Target, HNH nuclease domain-containing protein from Streptomyces: MGGVSFAPVPDFPRYTVCSDGTLYGWKYARPLKPKRDAGGYLQVDLADRGRRRSVRMHTIVLEAFVGVRPDGREAAHLDGNPTNNDVSNLAWVTHAENIAHRAAHGTKVRGERFWSARLTSDKVRELRRRHTAGESAQSMADEFGVSRHSAWKAATGRSWKHVQ
Starting nanobody, numbered sequentially from its first residue: QVQLQESGGGLVQSGGSLRLSCAASRNILSFLFMGWYRQAPGNQRELVASITNLVITDYVDSVKGRFTISRDIAENTVYLQMNSLNPEDTAVYYCKGMQPRRGGQYDYWGKGTQVTVSS

Backbone model:
Amino acid sequence: MGGVSFAPVPDFPRYTVCSDGTLYGWKYARPLKPKRDAGGYLQVDLADRGRRRSVRMHTIVLEAFVGVRPDGREAAHLDGNPTNNDVSNLAWVTHAENIAHRAAHGTKVRGERFWSARLTSDKVRELRRRHTAGESAQSMADEFGVSRHSAWKAATGRSWKHVQ
Amino acid sequence: QVQLQESGGGLVQSGGSLRLSCAASRNILSFLFMGWYRQAPGNQRELVASITNLVITDYVDSVKGRFTISRDIAENTVYLQMNSLNPEDTAVYYCKGMQPRRGGQYDYWGKGTQVTVSS
């Protein structure tokens, strides 16, 4: 039986999202129940003192644990099940990759095929080492397949704060 | 495995103060939620005060302004400072920690510490 990581929802820190896709509000001792939208995706409405956001669970999980959406990317469920929001089942992918993935949905795909361009804890450690050695954020972004902003945030510790 | 141990209870006069401690055997940042509960004879156990891993606190109305929940990460301990105590605060006080887990969540409870407030 494994543990889960948890992190604040960006811009809504009174909500906590878990790496298995579970969401908690600060007043409740049990998980919030998402609604299923017309596409079969789990969706939640976030609210904090007049600030509101309606958003799919997979997007929140990726934003909290991986980082902001890279330009031109969309959230995808790697096993094709739109209710499985474990972070290990999620990736930021291009539209073309998402179309190809849905076509191949009947076979399980290891995350490494779609995950090669996304950051991991080991890649973040390497990215930070190169940043300290003077490598530019753009160069690292190109190699790691993320936006320059995402590379810069990871390199400077503004994201992935749980990784050393 | 995870153990929570309360201390600091006892007998105190009305208007007095006590500070309860809950020592955890595990890093308290691993709990999404920690809280103090109390149970008086004949009553159900009730949440008194809670603190999240983001230091968001909440209190039941009857203790607002009198009780303060806090934590010390270095000591792995959660505290409940109880001021202006009255006899209605008499109860066994329990510490709870909650960890999210695959397939659900785990709730961990201490054994409790008695607080008795005499008139």
């Amino acid at each position: 039986m494994g543990g889960v990581s948890f992190a604040p929802v960006p811009d809504f820190p009174r909500y906590t999202v878990c790496s298995d896709g579970t969401l908690y509000g600060w007043k409740y001792a049990r998980p919030l129940k998402p609604k299923r939208d017309a596409g079969g995706y789990l969706q939640v409405d976030l609210a904090d003192r007049g600030r509101r956001r309606s958003v799919r669970m997979h997007t929140i999980v990726l934003e909290a644990f991986v980082g902001v959406r890279p330009d031109g990317r969309e959230a995808a469920h790697l096993d094709g099940n739109p209710t499985n929001n474990d972070v290990s089942n999620l990736a930021w992918v291009t539209h073309a990759e998402n179309i190809a993935h849905r076509a191949a949905h009947g076979t399980k795909v290891r995350g490494e095929r779609f995950w090669s361009a996304r950051l991991t804890s080991d890649k973040v450690r390497e990215l930070r080492r190169r940043h300290t050695a003077g490598e530019s954020a753009q160069s690292m972004a190109d190699e790691f397949g993320v936006s320059r902003h995402s590379a810069w945030k990871a390199a400077t510790g503004r994201s992935w704060k749980h990784v050393q | 495995q995870v153990q929570l141990q309360e201390s600091g209870g006892g007998l105190v006069q009305s208007g007095g103060s006590l500070r309860l401690s809950c020592a955890a055997s595990r890093n308290i940042l691993s709990f999404l939620f920690m809280g103090w509960y109390r149970q008086a004879p004949g009553n159900q156990r009730e949440l008194v005060a809670s603190i999240t891993n983001l230091v968001i606190t909440d209190y039941v109305d009857s203790v607002k302004g009198r009780f303060t929940i806090s934590r010390d990460i270095a000591e792995n301990t959660v505290y409940l400072q109880m001021n202006s105590l009255n006899p209605e605060d008499t109860a066994v006080y329990y510490c709870k920690g909650m960890q999210p887990r695959r397939g659900g969540q785990y709730d961990y409870w201490g054994k409790g510490t008695q607080v008795t407030v005499s008139s």
The structures and binding outcomes below are all computed, and no experiment has yet checked them.

Does the variant with S30Y and L32I, both in CDR1, leave the binding affinity of the starting binder intact?

Prediction: No, affinity drops. The starting design stays the running best. There, L32 rests against the target's F6, T16 and Y24, while S30 only grazes F6. With both mutations in place, neither new side chain can be positioned reliably. I32 is as greasy as leucine but shaped differently, which may suit this pocket less well. Because the two changes came together, the loss can't be pinned on either.

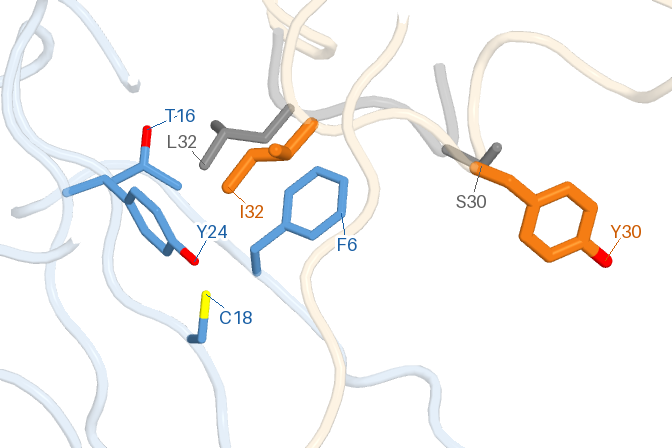
S30Y and L32I near the target's F6, T16, C18 and Y24, with old side chains gray, new ones orange and target residues blue. Here and below, any dashes link polar atoms that lie close in one sampled model; the discussion ignores those that don't recur across predictions.

I'm tempted to drop N53I, in CDR2, from the panel. Would that mean missing a better binder?

Prediction: No, drop it; binding declines. The starting design remains the running best. Its N53 lies against the target's F6, whereas the model gives I53 no dependable position. The mutation trades a polar side chain for a purely greasy one, and that loss of polarity may be what hurts.

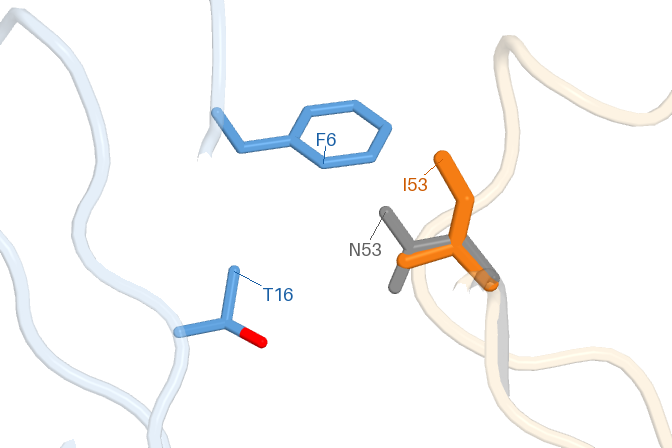
N53I, laid onto the earlier design's pose, with the target's F6 and T16.

Rate D58Y, in CDR2: helps, hurts, or neutral?

Prediction: Helps, and by a large margin. D58Y is carried forward in the new running best. D58 sits against the target's W26; Y58 lies along K27 instead. Nearby, the binder's F33 now meets the target's Y28 and A29, and its L47 also reaches Y28. An aromatic ring probably suits the long, positively charged K27 side chain, and the extra contacts around it may add to the gain.

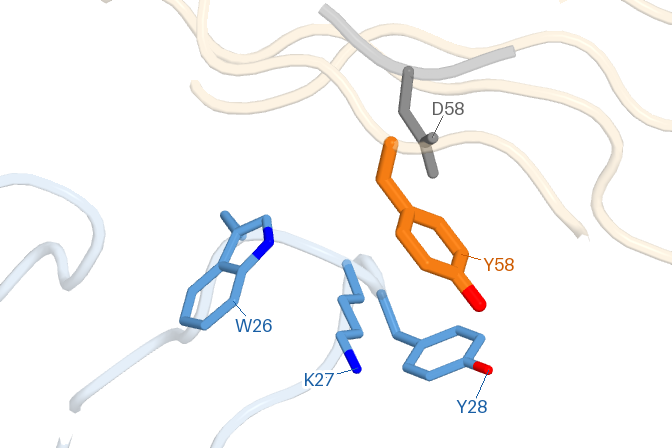
D58Y beside the target's W26, K27 and Y28.

L54A, in CDR2: keep or toss, binding-wise?

Prediction: Keep; binding improves. L54A joins D58Y in the running best. Both L54 and the much smaller A54 touch the target's P8, so that contact survives the trimming. The visible difference is next door, where the binder's I56 picks up the target's P13. Less bulk at position 54 may let the loop settle more comfortably.

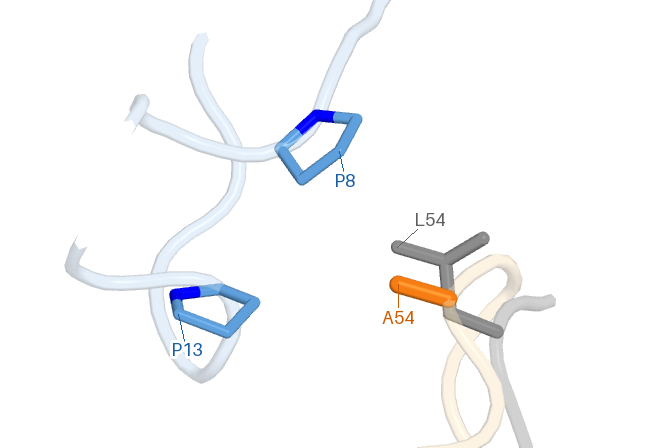
L54A near the target's P8 and P13.

Weaker or stronger: the binder with M98A and R102G, both in CDR3?

Prediction: Weaker, by a wide margin. The running best is unchanged. In it, M98 covers the target's Y24 and A29, and R102 forms a salt bridge with D86. Neither replacement has a trustworthy position. Glycine has no charged side chain with which to hold D86, and alanine offers much less surface than methionine. Either loss could matter, and this pair can't separate them.

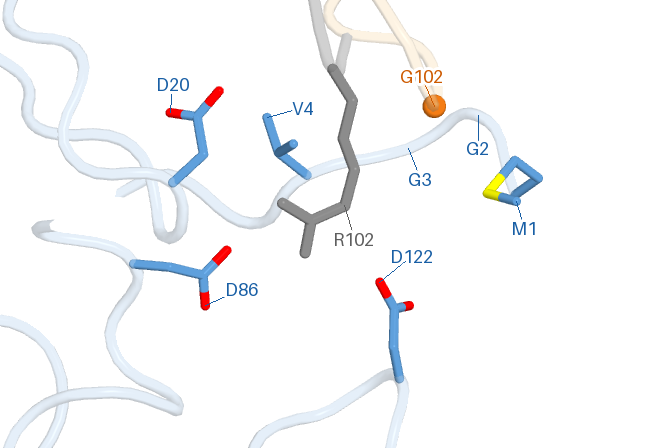
R102G, laid onto the earlier design's pose, with the target's G2, G3, V4, D20 and D86.

Does Y106I, in CDR3, leave the binding affinity of the binder intact?

Prediction: Yes, affinity is about the same. The running best keeps Y106. Neither the tyrosine nor the isoleucine holds a lasting contact with the target. A side chain that doesn't take part in the interface can probably change with little effect on binding.

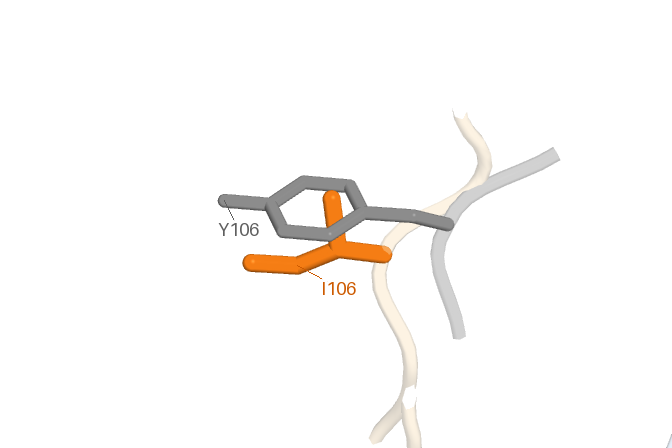
Y106I in its surroundings on the binder, with no target residue close enough to be drawn.

I'm tempted to drop the variant with S50P and Y58I, both in CDR2. Would that mean missing a better binder?

Prediction: No, drop it; binding falls sharply. S50 and Y58 stay in the running best. The side chain of S50 hydrogen-bonds to the target's backbone at W26 and K27, and Y58 lies on K27. Neither new residue is placed with any certainty. Proline can't replace serine's hydroxyl, and isoleucine lacks the aromatic ring, so both changes may contribute.

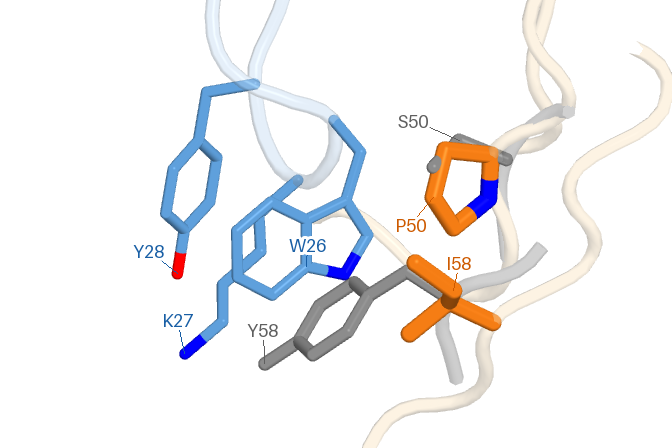
S50P and Y58I, laid onto the earlier design's pose, with the target's W26, K27 and Y28.

Rate L29T, in CDR1, together with P100V, in CDR3: helps, hurts, or neutral?

Prediction: Hurts, severely. The running best stands. Position 29 brushes the target's F6 before and after. P100 touches V4, F6 and C18; V100 keeps V4 and C18, gives up F6 and meets Y24. The whole binder also shifts, losing S50's hydrogen bond to the backbone of W26, I56's contact with P13 and R102's salt bridge with D86. The flexible valine may hold the loop less firmly than proline, though L29T came along too.

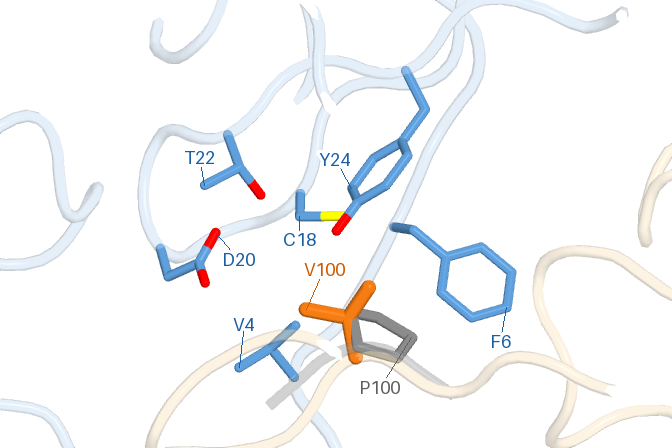
P100V near the target's V4, F6, C18, D20, T22 and Y24.

L32F, in CDR1: keep or toss, binding-wise?

Prediction: Toss; binding worsens greatly. The running best keeps L32. Leucine and phenylalanine both touch the target's F6, T16 and Y24, and F33's neighbor P100 even gains Y24. The one recorded loss is I56's contact with P13. That seems too little to explain so large a drop; the bulkier ring may simply fit this spot poorly.

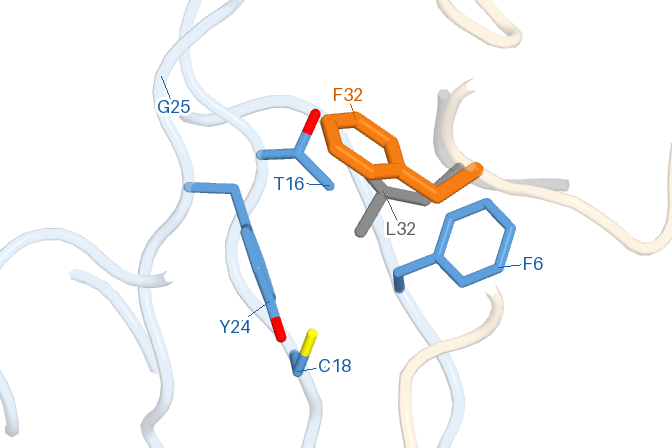
L32F among the target's F6, T16, C18, Y24 and G25.

Weaker or stronger: the binder with Y58E, in CDR2, and R101V, in CDR3?

Prediction: Weaker, and by a lot. Y58 and R101 remain in the running best. E58 leaves the target's K27, forms a salt bridge with R14 and touches W26. Meanwhile, F33 and L47 lose Y28, and S50 loses its hydrogen bond to the backbone of W26. Position 101 only skims the target in either form. One new salt bridge apparently doesn't repay the lost aromatic ring and its neighbors' contacts, although R101V may share the blame.

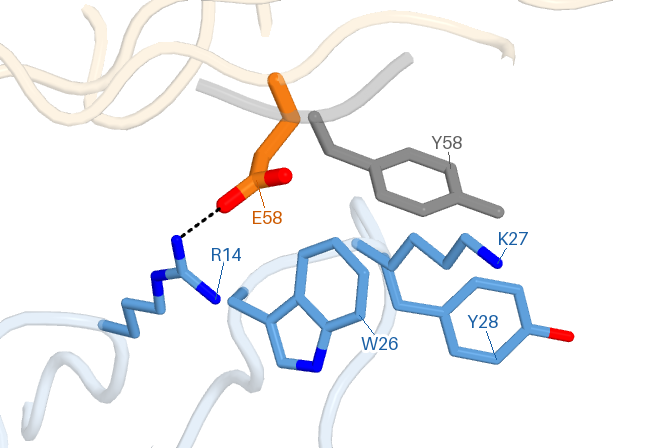
Y58E near the target's R14, W26, K27 and Y28.

Does P100T, in CDR3, leave the binding affinity of the binder intact?

Prediction: No, affinity drops steeply. P100 stays in the running best, where it lies against the target's V4, F6 and C18. T100 has no position the model can vouch for. Threonine is more polar and less rigid than proline, a likely disadvantage against these mostly greasy neighbors. Here the mutation stands alone, so the loss belongs to position 100.

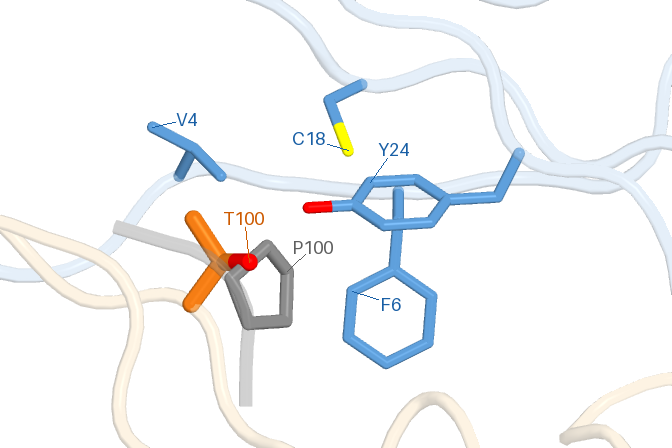
P100T, laid onto the earlier design's pose, with the target's V4, F6, C18 and Y24.

I'm tempted to drop L32Y, in CDR1, from the panel. Would that mean missing a better binder?

Prediction: No, drop it; binding declines heavily. The running best still carries L32, in touch with the target's F6, T16 and Y24. Y32 can't be located with confidence. Tyrosine is larger than leucine and brings a polar hydroxyl, and either feature may be unwelcome here.

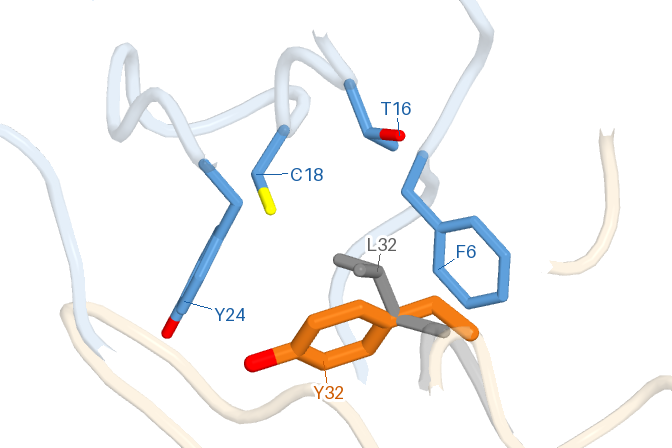
L32Y, laid onto the earlier design's pose, with the target's F6, T16, C18 and Y24.

Rate F31H, in CDR1: helps, hurts, or neutral?

Prediction: Hurts, strongly. F31 stays in the running best. It makes only a glancing contact with the target's F6, and H31 has no settled position. So slight a contact doesn't account for so large a loss. Phenylalanine may matter more for the shape of the binder's own loop, but the contacts can't show that.

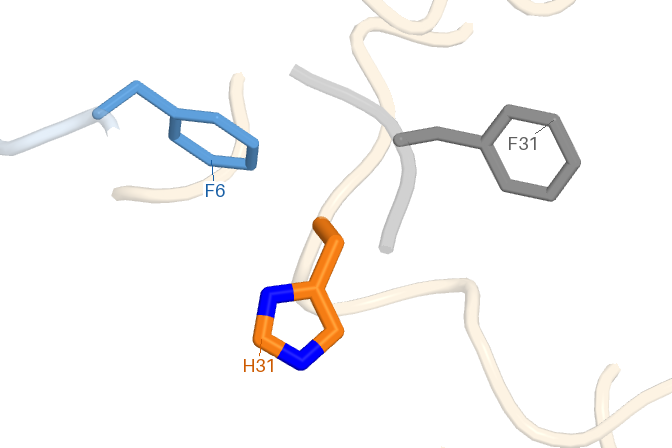
F31H, laid onto the earlier design's pose, with the target's F6.

Q105E, in CDR3: keep or toss, binding-wise?

Prediction: Toss; binding worsens dramatically. The running best retains Q105, which hydrogen-bonds to the target's Y24 and to the backbone of A29. E105 stays nearby, but only skirts Y24, A29, R30 and P31, and both hydrogen bonds are gone. The two side chains are almost the same size, so the change from a neutral amide to a negative charge is the likely cause.

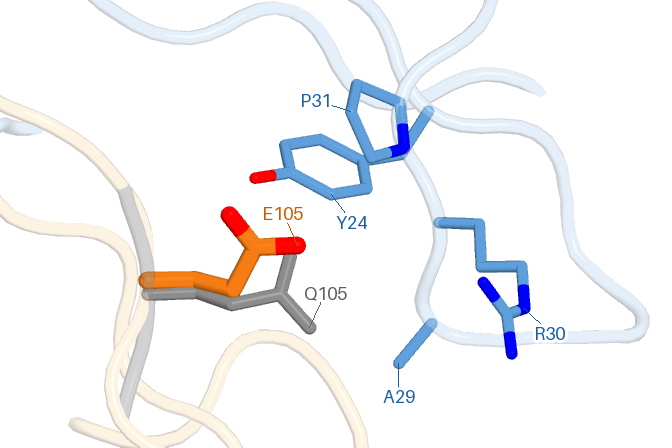
Q105E near the target's Y24, A29, R30 and P31.

Weaker or stronger: the binder with T52F, in CDR2, and G104R, in CDR3?

Prediction: Weaker, by a large amount. T52 and G104 stay in the running best. T52 touches only the target's W26, while F52 spreads over R14, Y15, T16, Y24, G25 and W26. N53 also gains a hydrogen bond to T16, and P100 gains Y24. Against that, S50 loses its hydrogen bonds to the backbone of W26 and K27, and L47 loses Y28. G104 grazes Y24, but R104 holds nothing steadily. The large ring may crowd out better contacts, though G104R could be just as responsible.

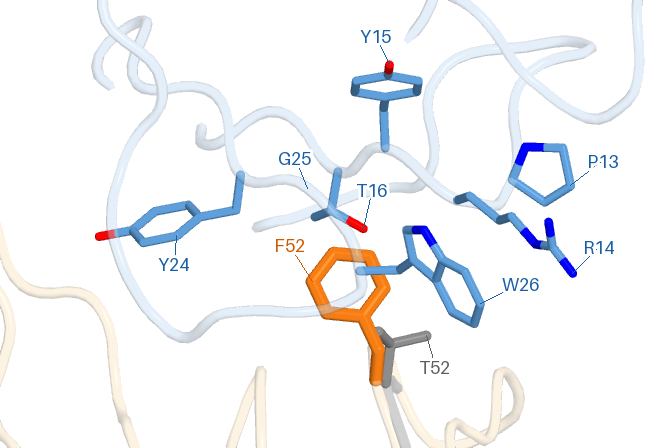
T52F near the target's P13, R14, Y15, T16, Y24, G25 and W26.

Does the variant with F33W, in CDR1, and N53H, in CDR2, leave the binding affinity of the binder intact?

Prediction: No, affinity actually increases. Both mutations join D58Y and L54A in the running best. F33 touches the target's Y28 and A29; W33 keeps both, adds K27 and hydrogen-bonds to the backbone of W26 and K27. N53 touches only F6, while H53 reaches F6, A7, P8 and T16 and hydrogen-bonds to T16. Both new side chains pair an aromatic ring with hydrogen-bonding ability, which plausibly suits this mixed surface. How much each contributes is unresolved.

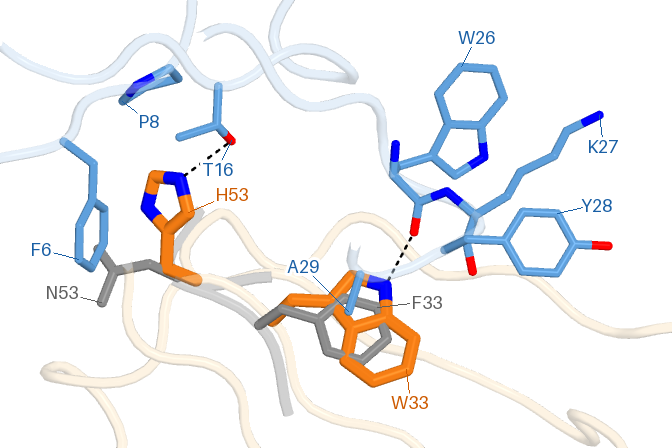
F33W and N53H near the target's F6, P8, T16, W26, K27, Y28 and A29.

I'm tempted to drop the variant with S50N, in CDR2, and P100V, in CDR3. Would that mean missing a better binder?

Prediction: No, drop it; binding drops far below the running best, which keeps S50 and P100. N50 preserves the hydrogen bonds to the backbone of the target's W26 and K27. V100 holds V4 and C18 but trades F6 for Y24. Elsewhere, W33 loses its hydrogen bond to the backbone of W26, and H53 loses P8. Losing proline's rigidity may be part of the cause, but S50N can't be cleared.

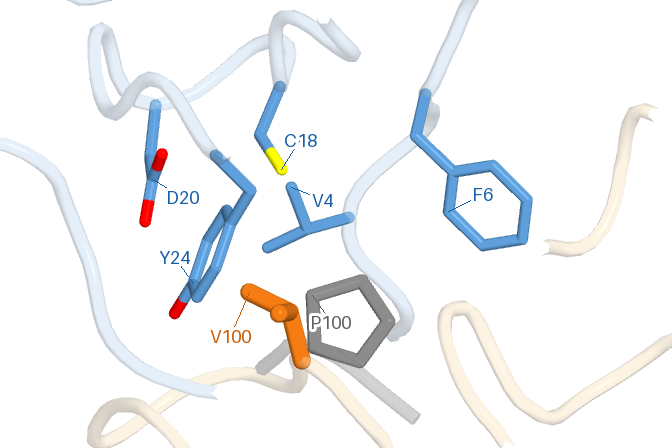
P100V near the target's V4, F6, C18, D20 and Y24.

The overall best carries D58Y, L54A, F33W and N53H, and its predicted binding is far better than the starting design's: QVQLQESGGGLVQSGGSLRLSCAASRNILSFLWMGWYRQAPGNQRELVASITHAVITYYVDSVKGRFTISRDIAENTVYLQMNSLNPEDTAVYYCKGMQPRRGGQYDYWGKGTQVTVSS

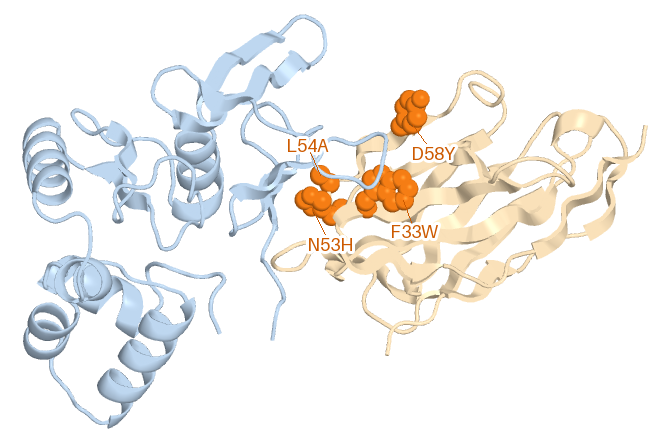
The whole complex, target pale blue and binder pale orange, with the side chains that differ from the start as orange spheres.

What does this target want from a binder? In CDR1, the predictions favor leucine at 32, against the target's F6, T16 and Y24; phenylalanine and tyrosine each fail there alone, and isoleucine fails alongside S30Y. Keep F31 too, even though its contacts don't explain why.

Around the target's W26, K27 and Y28, the predictions favor an aromatic side chain at 58, where tyrosine far outdoes aspartate. Isoleucine and glutamate do badly there, though each came with a second mutation. Tryptophan at 33 and histidine at 53 look good as a pair, while a greasy isoleucine at 53 does not. A small alanine at 54 is favored over leucine. Serine at 50 is worth keeping for its hydrogen bonds to the target's backbone, although its replacements were never tried alone.

In CDR3, proline at 100 is favored against V4, F6 and C18, and a neutral glutamine at 105 over a negatively charged glutamate. M98 and R102 are best kept as a pair, with R102 facing the target's D86. Position 106 looks free to change.

Finally, be wary of counting contacts. The variant with T52F and G104R gains many and is still predicted to bind far worse, so a new contact is worth little if it costs well-placed ones nearby.